# Fitting a minibinder to a DUF1659 domain

This site on a DUF1659 domain-containing protein from Bacillaceae mixes hydrophobic helix and strand surfaces with polar loops. A binder has to cover the greasy side chains while leaving nearby amides and lysines with either a partner or access to water. All structures and binding outcomes here are computed predictions, and none comes from an assay.

Target sequence: MAVAERVDSRLQLVFESGIDPVSGDMTYKTKSFNNVKVNATSDQLLAITDALVPLQQQTLFQIKRNDAEIITAE

Starting minibinder, 84 residues: SRYELKKRAQRALFRALAIAPGVPPAKRLPLVDLMEDVFGGNLDADTFRFYDSIVADGMADPSVSPEAKALLAEYLRLHRAALQ

Predicted structure:
């Protein structure tokens, strides 16, 4: 039987950073928070992000969570 | 110590964020504690540059309350002290 243990969690806030004047495409800037508590829920992360966004002048495009797991036999 | 000044600066910012209009008074301290629990280990220079940007935007925003701006100013004082 396999067991997965989340051992690392990273939160990434992706903000719109303006239009590339050459291509005309939207550009993005990402702020990563490493070492986020592995047991933090998506609701908790959203609540924290919602508190941050009203003070930030740039438009939030995405909230991403990246996890690493160790998979072992038990 | 620099570590302690950064921790205090970070908490001042979290307190400013927690007094946003959509946060009930009873939920303010739990939200601050949650932000510290989730983000408290992120004390690197890149993270504090991001915090400086948030604080600058908040100080320039007329809709941000005087109470929140006082906490943002406390962040700046503590972060500046941590860099000395």
């Amino acid at each position: 039987m396999a067991v997965a243990e989340r051992v690392d969690s990273r939160l990434q806030l992706v903000f719109e950073s303006g239009i590339d004047p050459v291509s005309g495409d939207m550009t993005y800037k990402t702020k990563s928070f490493n070492n986020v508590k592995v047991n933090a829920t998506s609701d908790q992360l959203l609540a924290i992000t919602d508190a941050l966004v009203p003070l930030q002048q740039q438009t939030l495009f995405q909230i991403k969570r990246n996890d690493a797991e160790i998979i072992t036999a038990e | 110590s620099r570590y302690e000044l950064k921790k205090r600066a970070q908490r001042a910012l979290f307190r400013a964020l927690a007094i946003a209009p959509g946060v009930p008074p009873a939920k303010r301290l739990p939200l601050v504690d949650l932000m510290e629990d989730v983000f408290g280990g992120n004390l690197d220079a890149d993270t504090f540059r991001f915090y400086d940007s948030i604080v600058a935007d908040g100080m320039a925003d007329p809709s941000v309350s005087p109470e929140a701006k006082a906490l943002l100013a406390e962040y700046l004082r503590l972060h500046r002290a941590a860099l000395q």

Each mutant is made from the best design so far, called the reference, and is compared with it.

## The target's helical face and flanking loops

What happens when the binder takes V38W, T47A, F50Y and I54H? V38, in helix 2, rests on target V36 and I48. In helix 3, T47 hydrogen-bonds to target K31, F50 covers target F15, K31 and F33, and I54 meets target L55.

Predicted binding is far weaker, and the mutant cannot be placed reliably. Tryptophan may be too bulky for the valine's space, but any of these changes could contribute.

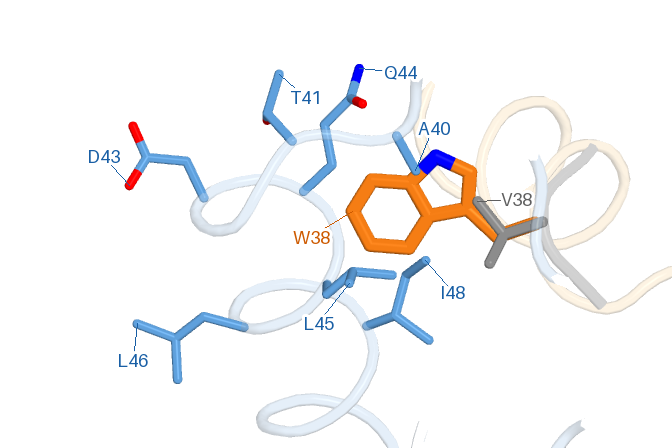
V38W laid onto the reference pose near target Q44, L45 and I48, with the old side chain gray, the new one orange and target residues blue. In every panel, a dashed line is a polar contact in that particular model; the text follows the consensus of the predictions, so the two can differ.

How does the binder respond to L17A and S53A? L17, in helix 1, lies against target A51, L52 and L55, while S53, in helix 3, only grazes target Q56.

This is a far better predicted binder and becomes the reference. A17 still meets target A51 and L52, and A53 has no lasting contact. Binder M35 now reaches target A51 and L52, and binder I54 reaches Q56, so a smaller residue 17 may let its neighbors settle closer.

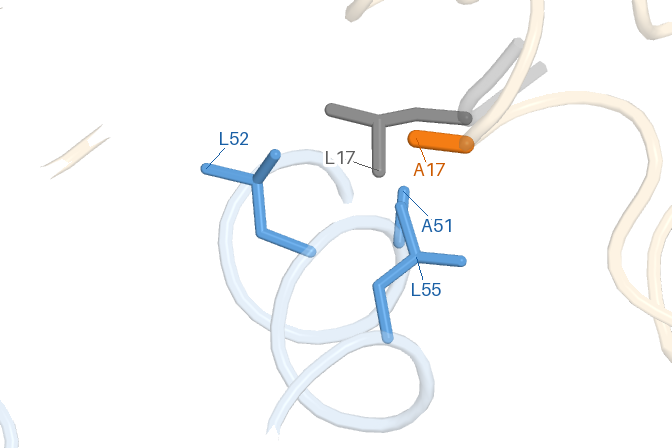
L17A beside target A51, L52 and L55.

What do L13F, V38M, N42Y and D57Q do together? Binder L13 touches target L52, and V38 sits among target V36, L45 and I48. Loop residue N42 and helix 3 residue D57 hydrogen-bond to the target backbone at N34 and Q57, respectively.

The mutant is a poorer predicted binder. Positions 13, 42 and 57 keep those partners, but M38 trades target V36 and L45 for K37 and A40, and binder M35 leaves A51 and L52. Helix 2 may be less well seated.

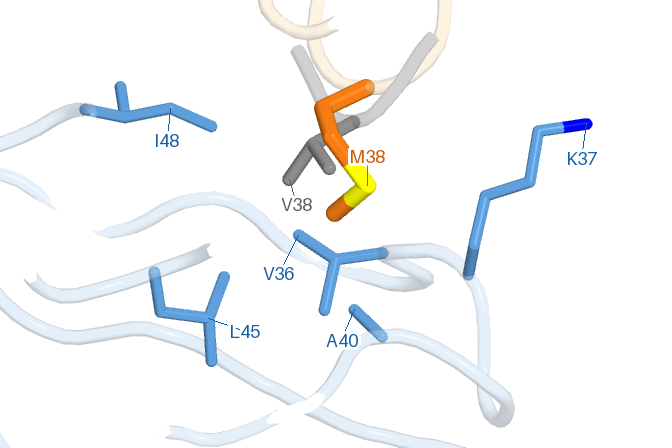
V38M among target V36, K37, A40, L45 and I48.

What about V38I, Y51K, D57Q and G58V? V38 and D57 have the partners just described, Y51 brushes target F33, and G58 forms a backbone hydrogen bond with target L55.

Predicted binding is much weaker. I38 keeps the valine's contacts, but the binder shifts, K51 meets target Q57, and positions 57 and 58 disengage. A side chain in place of glycine may obstruct the close approach of the backbones.

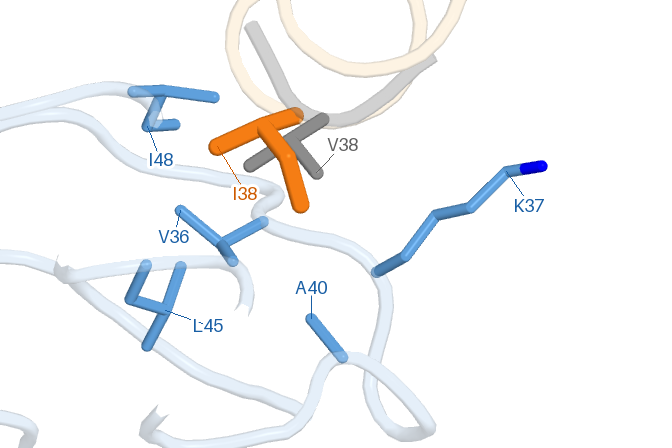
V38I with target V36, L45 and I48.

Does D61N alone make a difference? D61, in the loop after helix 3, lightly touches target P54.

Predicted binding is about the same, so the reference stays. N61 hydrogen-bonds to the backbone of target P54, L55 and Q56, since an amide can donate where a carboxylate cannot. Lost packing elsewhere, including binder L31 against target I48, may offset this.

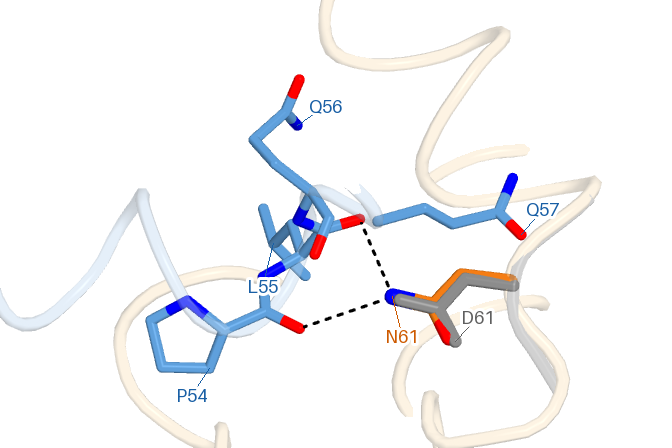
D61N near target P54, L55, Q56 and Q57, with the old binder laid onto the new pose.

## Where the target's strands meet its helix

What follows from F39N, N42F, D46L and D57L? F39, in helix 2, contacts target L11, F33, I48 and L52. N42 and D57 bond to the target backbone, and D46 forms a salt bridge with target K31.

The result is a far poorer predicted binder with no dependable placement. A polar amide in a hydrophobic patch and greasy groups in place of polar partners are both plausible causes.

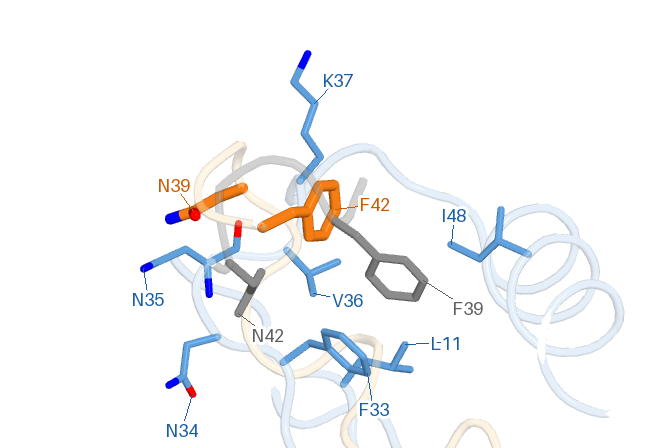
F39N and N42F laid onto the reference pose near target L11, F33, N34 and I48.

How do M35R, D37E, N42V and I54F fare? M35 lies across target I48, A51 and L52, and D37 pairs with target K37. N42 bonds to the backbone of target N34, and I54 touches target L55 and Q56.

Predicted binding is far weaker, with no trustworthy arrangement of the complex. Arginine would bring charge onto a hydrophobic surface and phenylalanine may crowd position 54, but the effects cannot be separated.

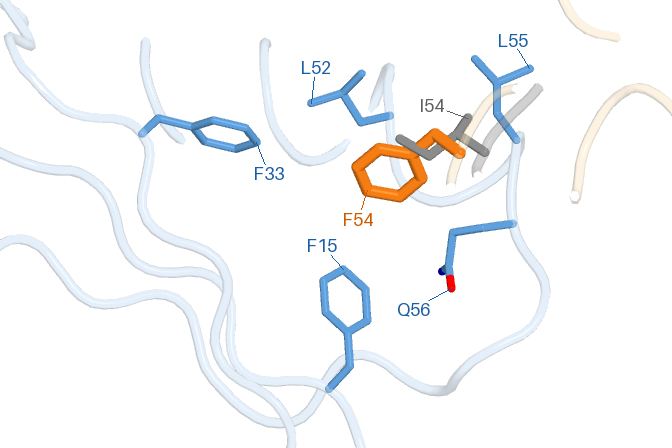
I54F near target F33, L52, L55 and Q56.

What comes of pairing A17L with D57E? A17 rests on target A51 and L52, while D57 touches target Q56 and bonds to the backbone of Q57.

This mutant is a poorer predicted binder. E57 lacks the backbone bond. L17 regains target L55, while binder M35 and I54 lose the contacts that appeared alongside alanine. That reversal supports a small residue at 17, although this position never changes alone.

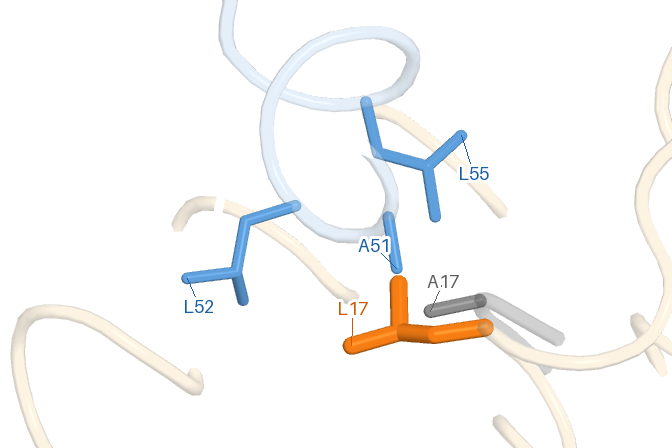
A17L against target A51, L52 and L55.

What is the effect of L34F, D37E, D46N and F50H? L34, in helix 2, leans on target Q44 and I48. D37 and D46 pair with target K37 and K31, respectively, and F50 covers target F15, K31 and F33.

Predicted binding is much weaker. F34 keeps its partners, but the salt bridges disappear, and H50 leaves target F15 while bonding to the backbone of S32. That bond probably cannot repay the lost charge pairing and hydrophobic cover.

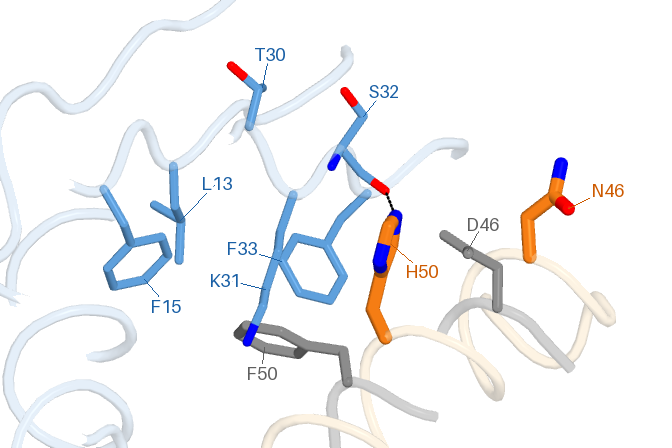
F50H and D46N near target F15, K31, S32 and F33.

What does F39L do by itself? F39 spans target L11 and F33 on the strands and I48 and L52 on the helix.

Predicted binding is far stronger, and this mutant becomes the reference. L39 touches only target F33 and I48. Binder V38 gains a backbone hydrogen bond with target K37 and contact with A40, and the backbone of binder G41 bonds to target N35. A smaller hydrophobic side chain seems to let the end of helix 2 approach the target loop.

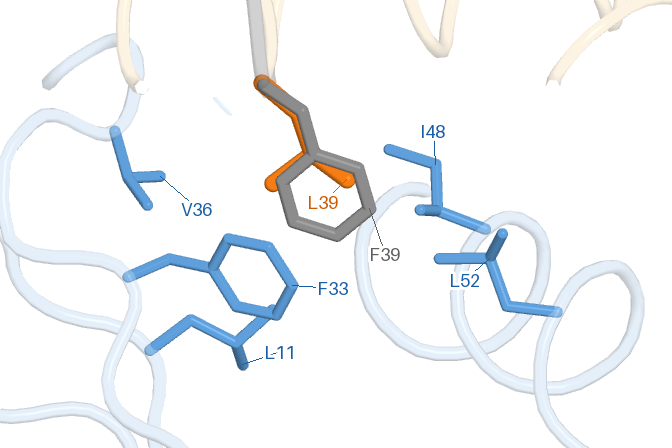
F39L among target L11, F33, I48 and L52.

## The polar rim and the packing beside it

How do N42K and A60E compare with this reference? N42 touches target F33 and bonds to the backbone of N34 and N35. A60, in helix 3, has no consistent target partner.

Predicted binding is essentially unchanged, and the reference stands. K42 rests on target N35 without those bonds, and E60 skims target Q57. New hydrogen bonds from binder D44 and D46 to the N34–N35 loop may compensate.

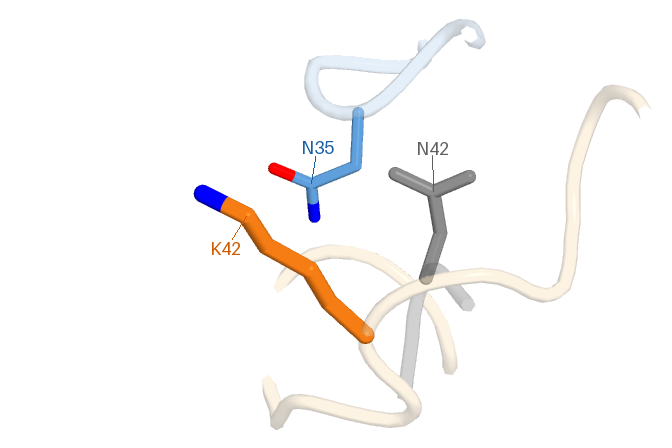
N42K beside target N35, with the old binder laid onto the new pose.

What if helix 2 carries L34F and D37I? L34 contacts target Q44 and I48, and D37 makes its salt bridge with target K37.

The mutant is a far poorer predicted binder. Both positions keep their neighbors, but isoleucine cannot pair with lysine's charge, and binder V38, G41 and N42 lose hydrogen bonds to the target loop. The missing charge, the larger ring or both may be responsible.

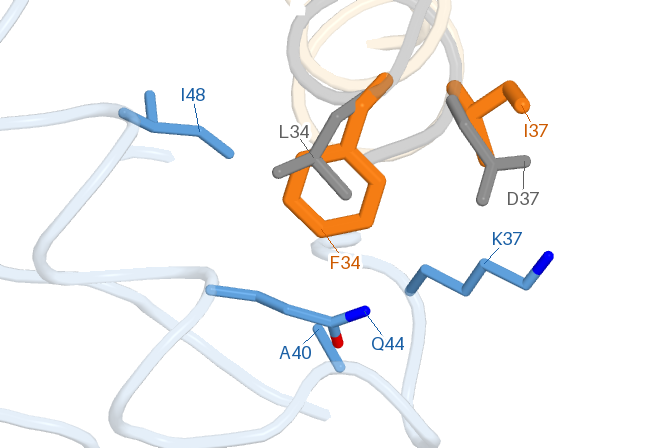
L34F and D37I near target K37, Q44 and I48.

What results from combining L39M, N42K, A60E and D61N? L39 sits on target F33 and I48, N42 bonds to target N34 and N35, and neither A60 nor D61 holds a regular contact.

This is a better predicted binder, and all four changes carry forward. M39 keeps the leucine's partners, K42 meets target N35, E60 brushes target Q57, and N61 bonds to the backbone of target L55 and Q56. The changes at 42, 60 and 61 make little difference in earlier mutants, so flexible methionine may help, but the gain could equally depend on the combination.

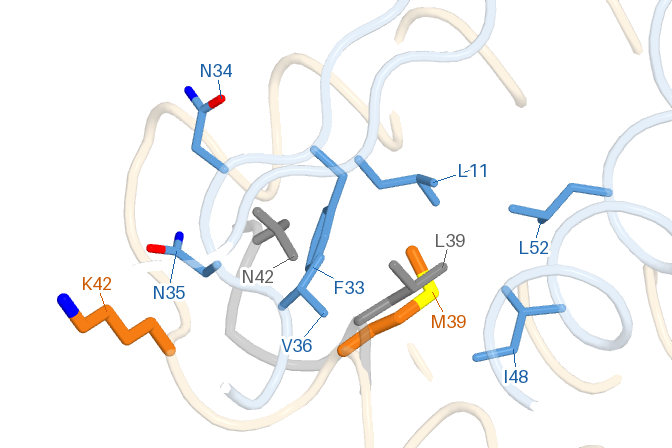
L39M and N42K with target F33, N35 and I48.

Where do M35I, Y51S, E60L and L72Y lead? M35 covers target I48 and L52, Y51 contacts target F33, E60 grazes target Q57, and L72, in helix 4, meets target L55.

Predicted binding is far weaker. The binder shifts, I35 keeps only target I48, and S51 and Y72 lose hold of the target. L60 gains contacts with target L55 and Q57, apparently too little to replace the lost packing.

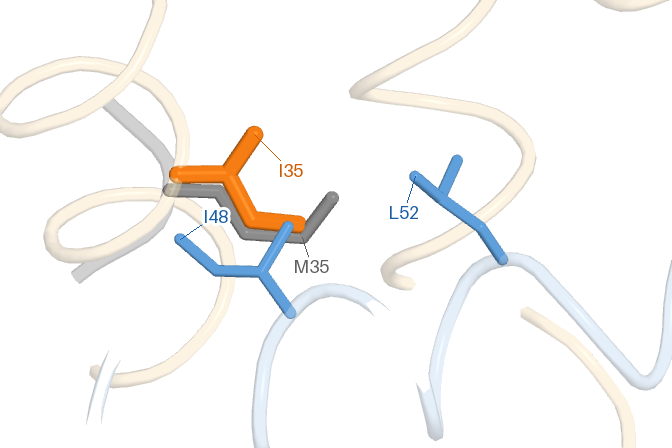
M35I beside target I48 and L52.

Does reversing a charge with D44R matter? D44, in the loop before helix 3, hydrogen-bonds to target N35.

The mutant is a comparable predicted binder, and the reference is kept. R44 also bonds to target N35, which suggests that this neutral amide accepts a partner of either charge.

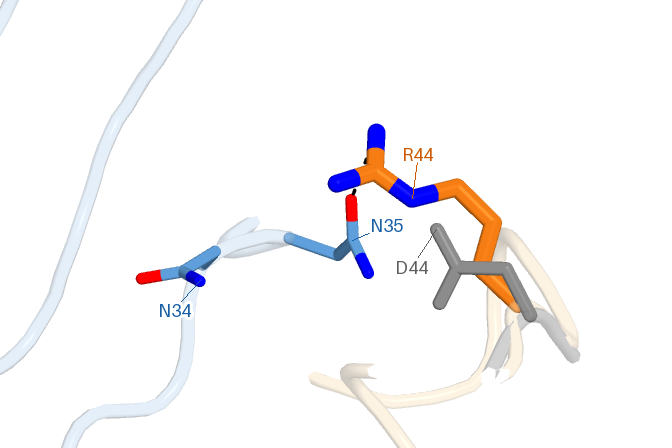
D44R near target N34 and N35.

How does I54M affect the interface? I54 lies against target Q56 and hydrogen-bonds to it through its own backbone.

Predicted binding is much weaker. M54 keeps target Q56 and also reaches K31, F33 and L52, but binder F50 loses target F33, T47 loses target N35, and A20 loses target P54. The longer side chain probably intrudes on space that F50 uses, gaining contacts at its neighbors' expense.

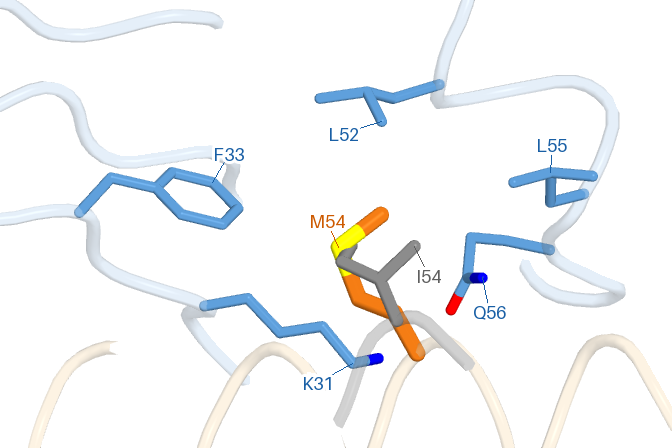
I54M among target K31, F33, L52 and Q56.

## The whole interface

The best design overall carries L17A, F39M, N42K, S53A, A60E and D61N. It is a far better predicted binder than the start, with a confidently modeled interface.

Final sequence: SRYELKKRAQRALFRAAAIAPGVPPAKRLPLVDLMEDVMGGKLDADTFRFYDAIVADGMENPSVSPEAKALLAEYLRLHRAALQ

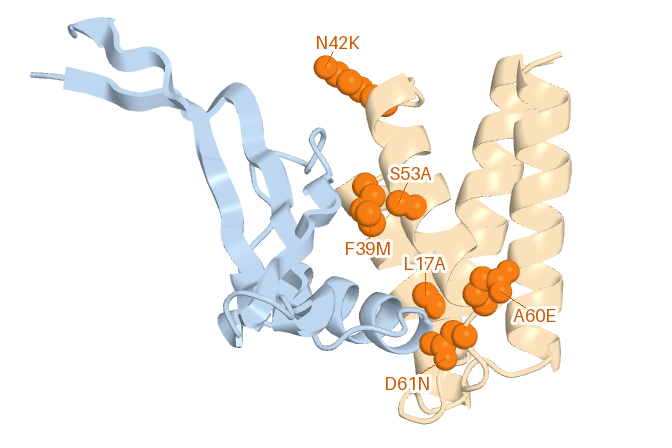
The final complex, with the target pale blue, the binder pale orange and side chains that differ from the start as orange spheres.

The predictions favor a hydrophobic center with carefully sized side chains. Binder L34, M35 and V38 cover the target helix around I48, while F50 and Y51 cover target F33. Position 39 links these surfaces and does better with leucine or methionine than with phenylalanine, and position 54 prefers isoleucine to methionine. Alanine at 17 and glycine at 58 appear to allow a close approach, though that evidence comes from combined changes.

At the rim, the predictions favor keeping binder D37 opposite target K37, and D57 against the target's Q56–Q57 loop. Positions 42, 44, 60 and 61 tolerate some polar alternatives. The likely things to avoid are extra bulk in the center, polar or charged groups on the hydrophobic patch, and new contacts that displace existing ones.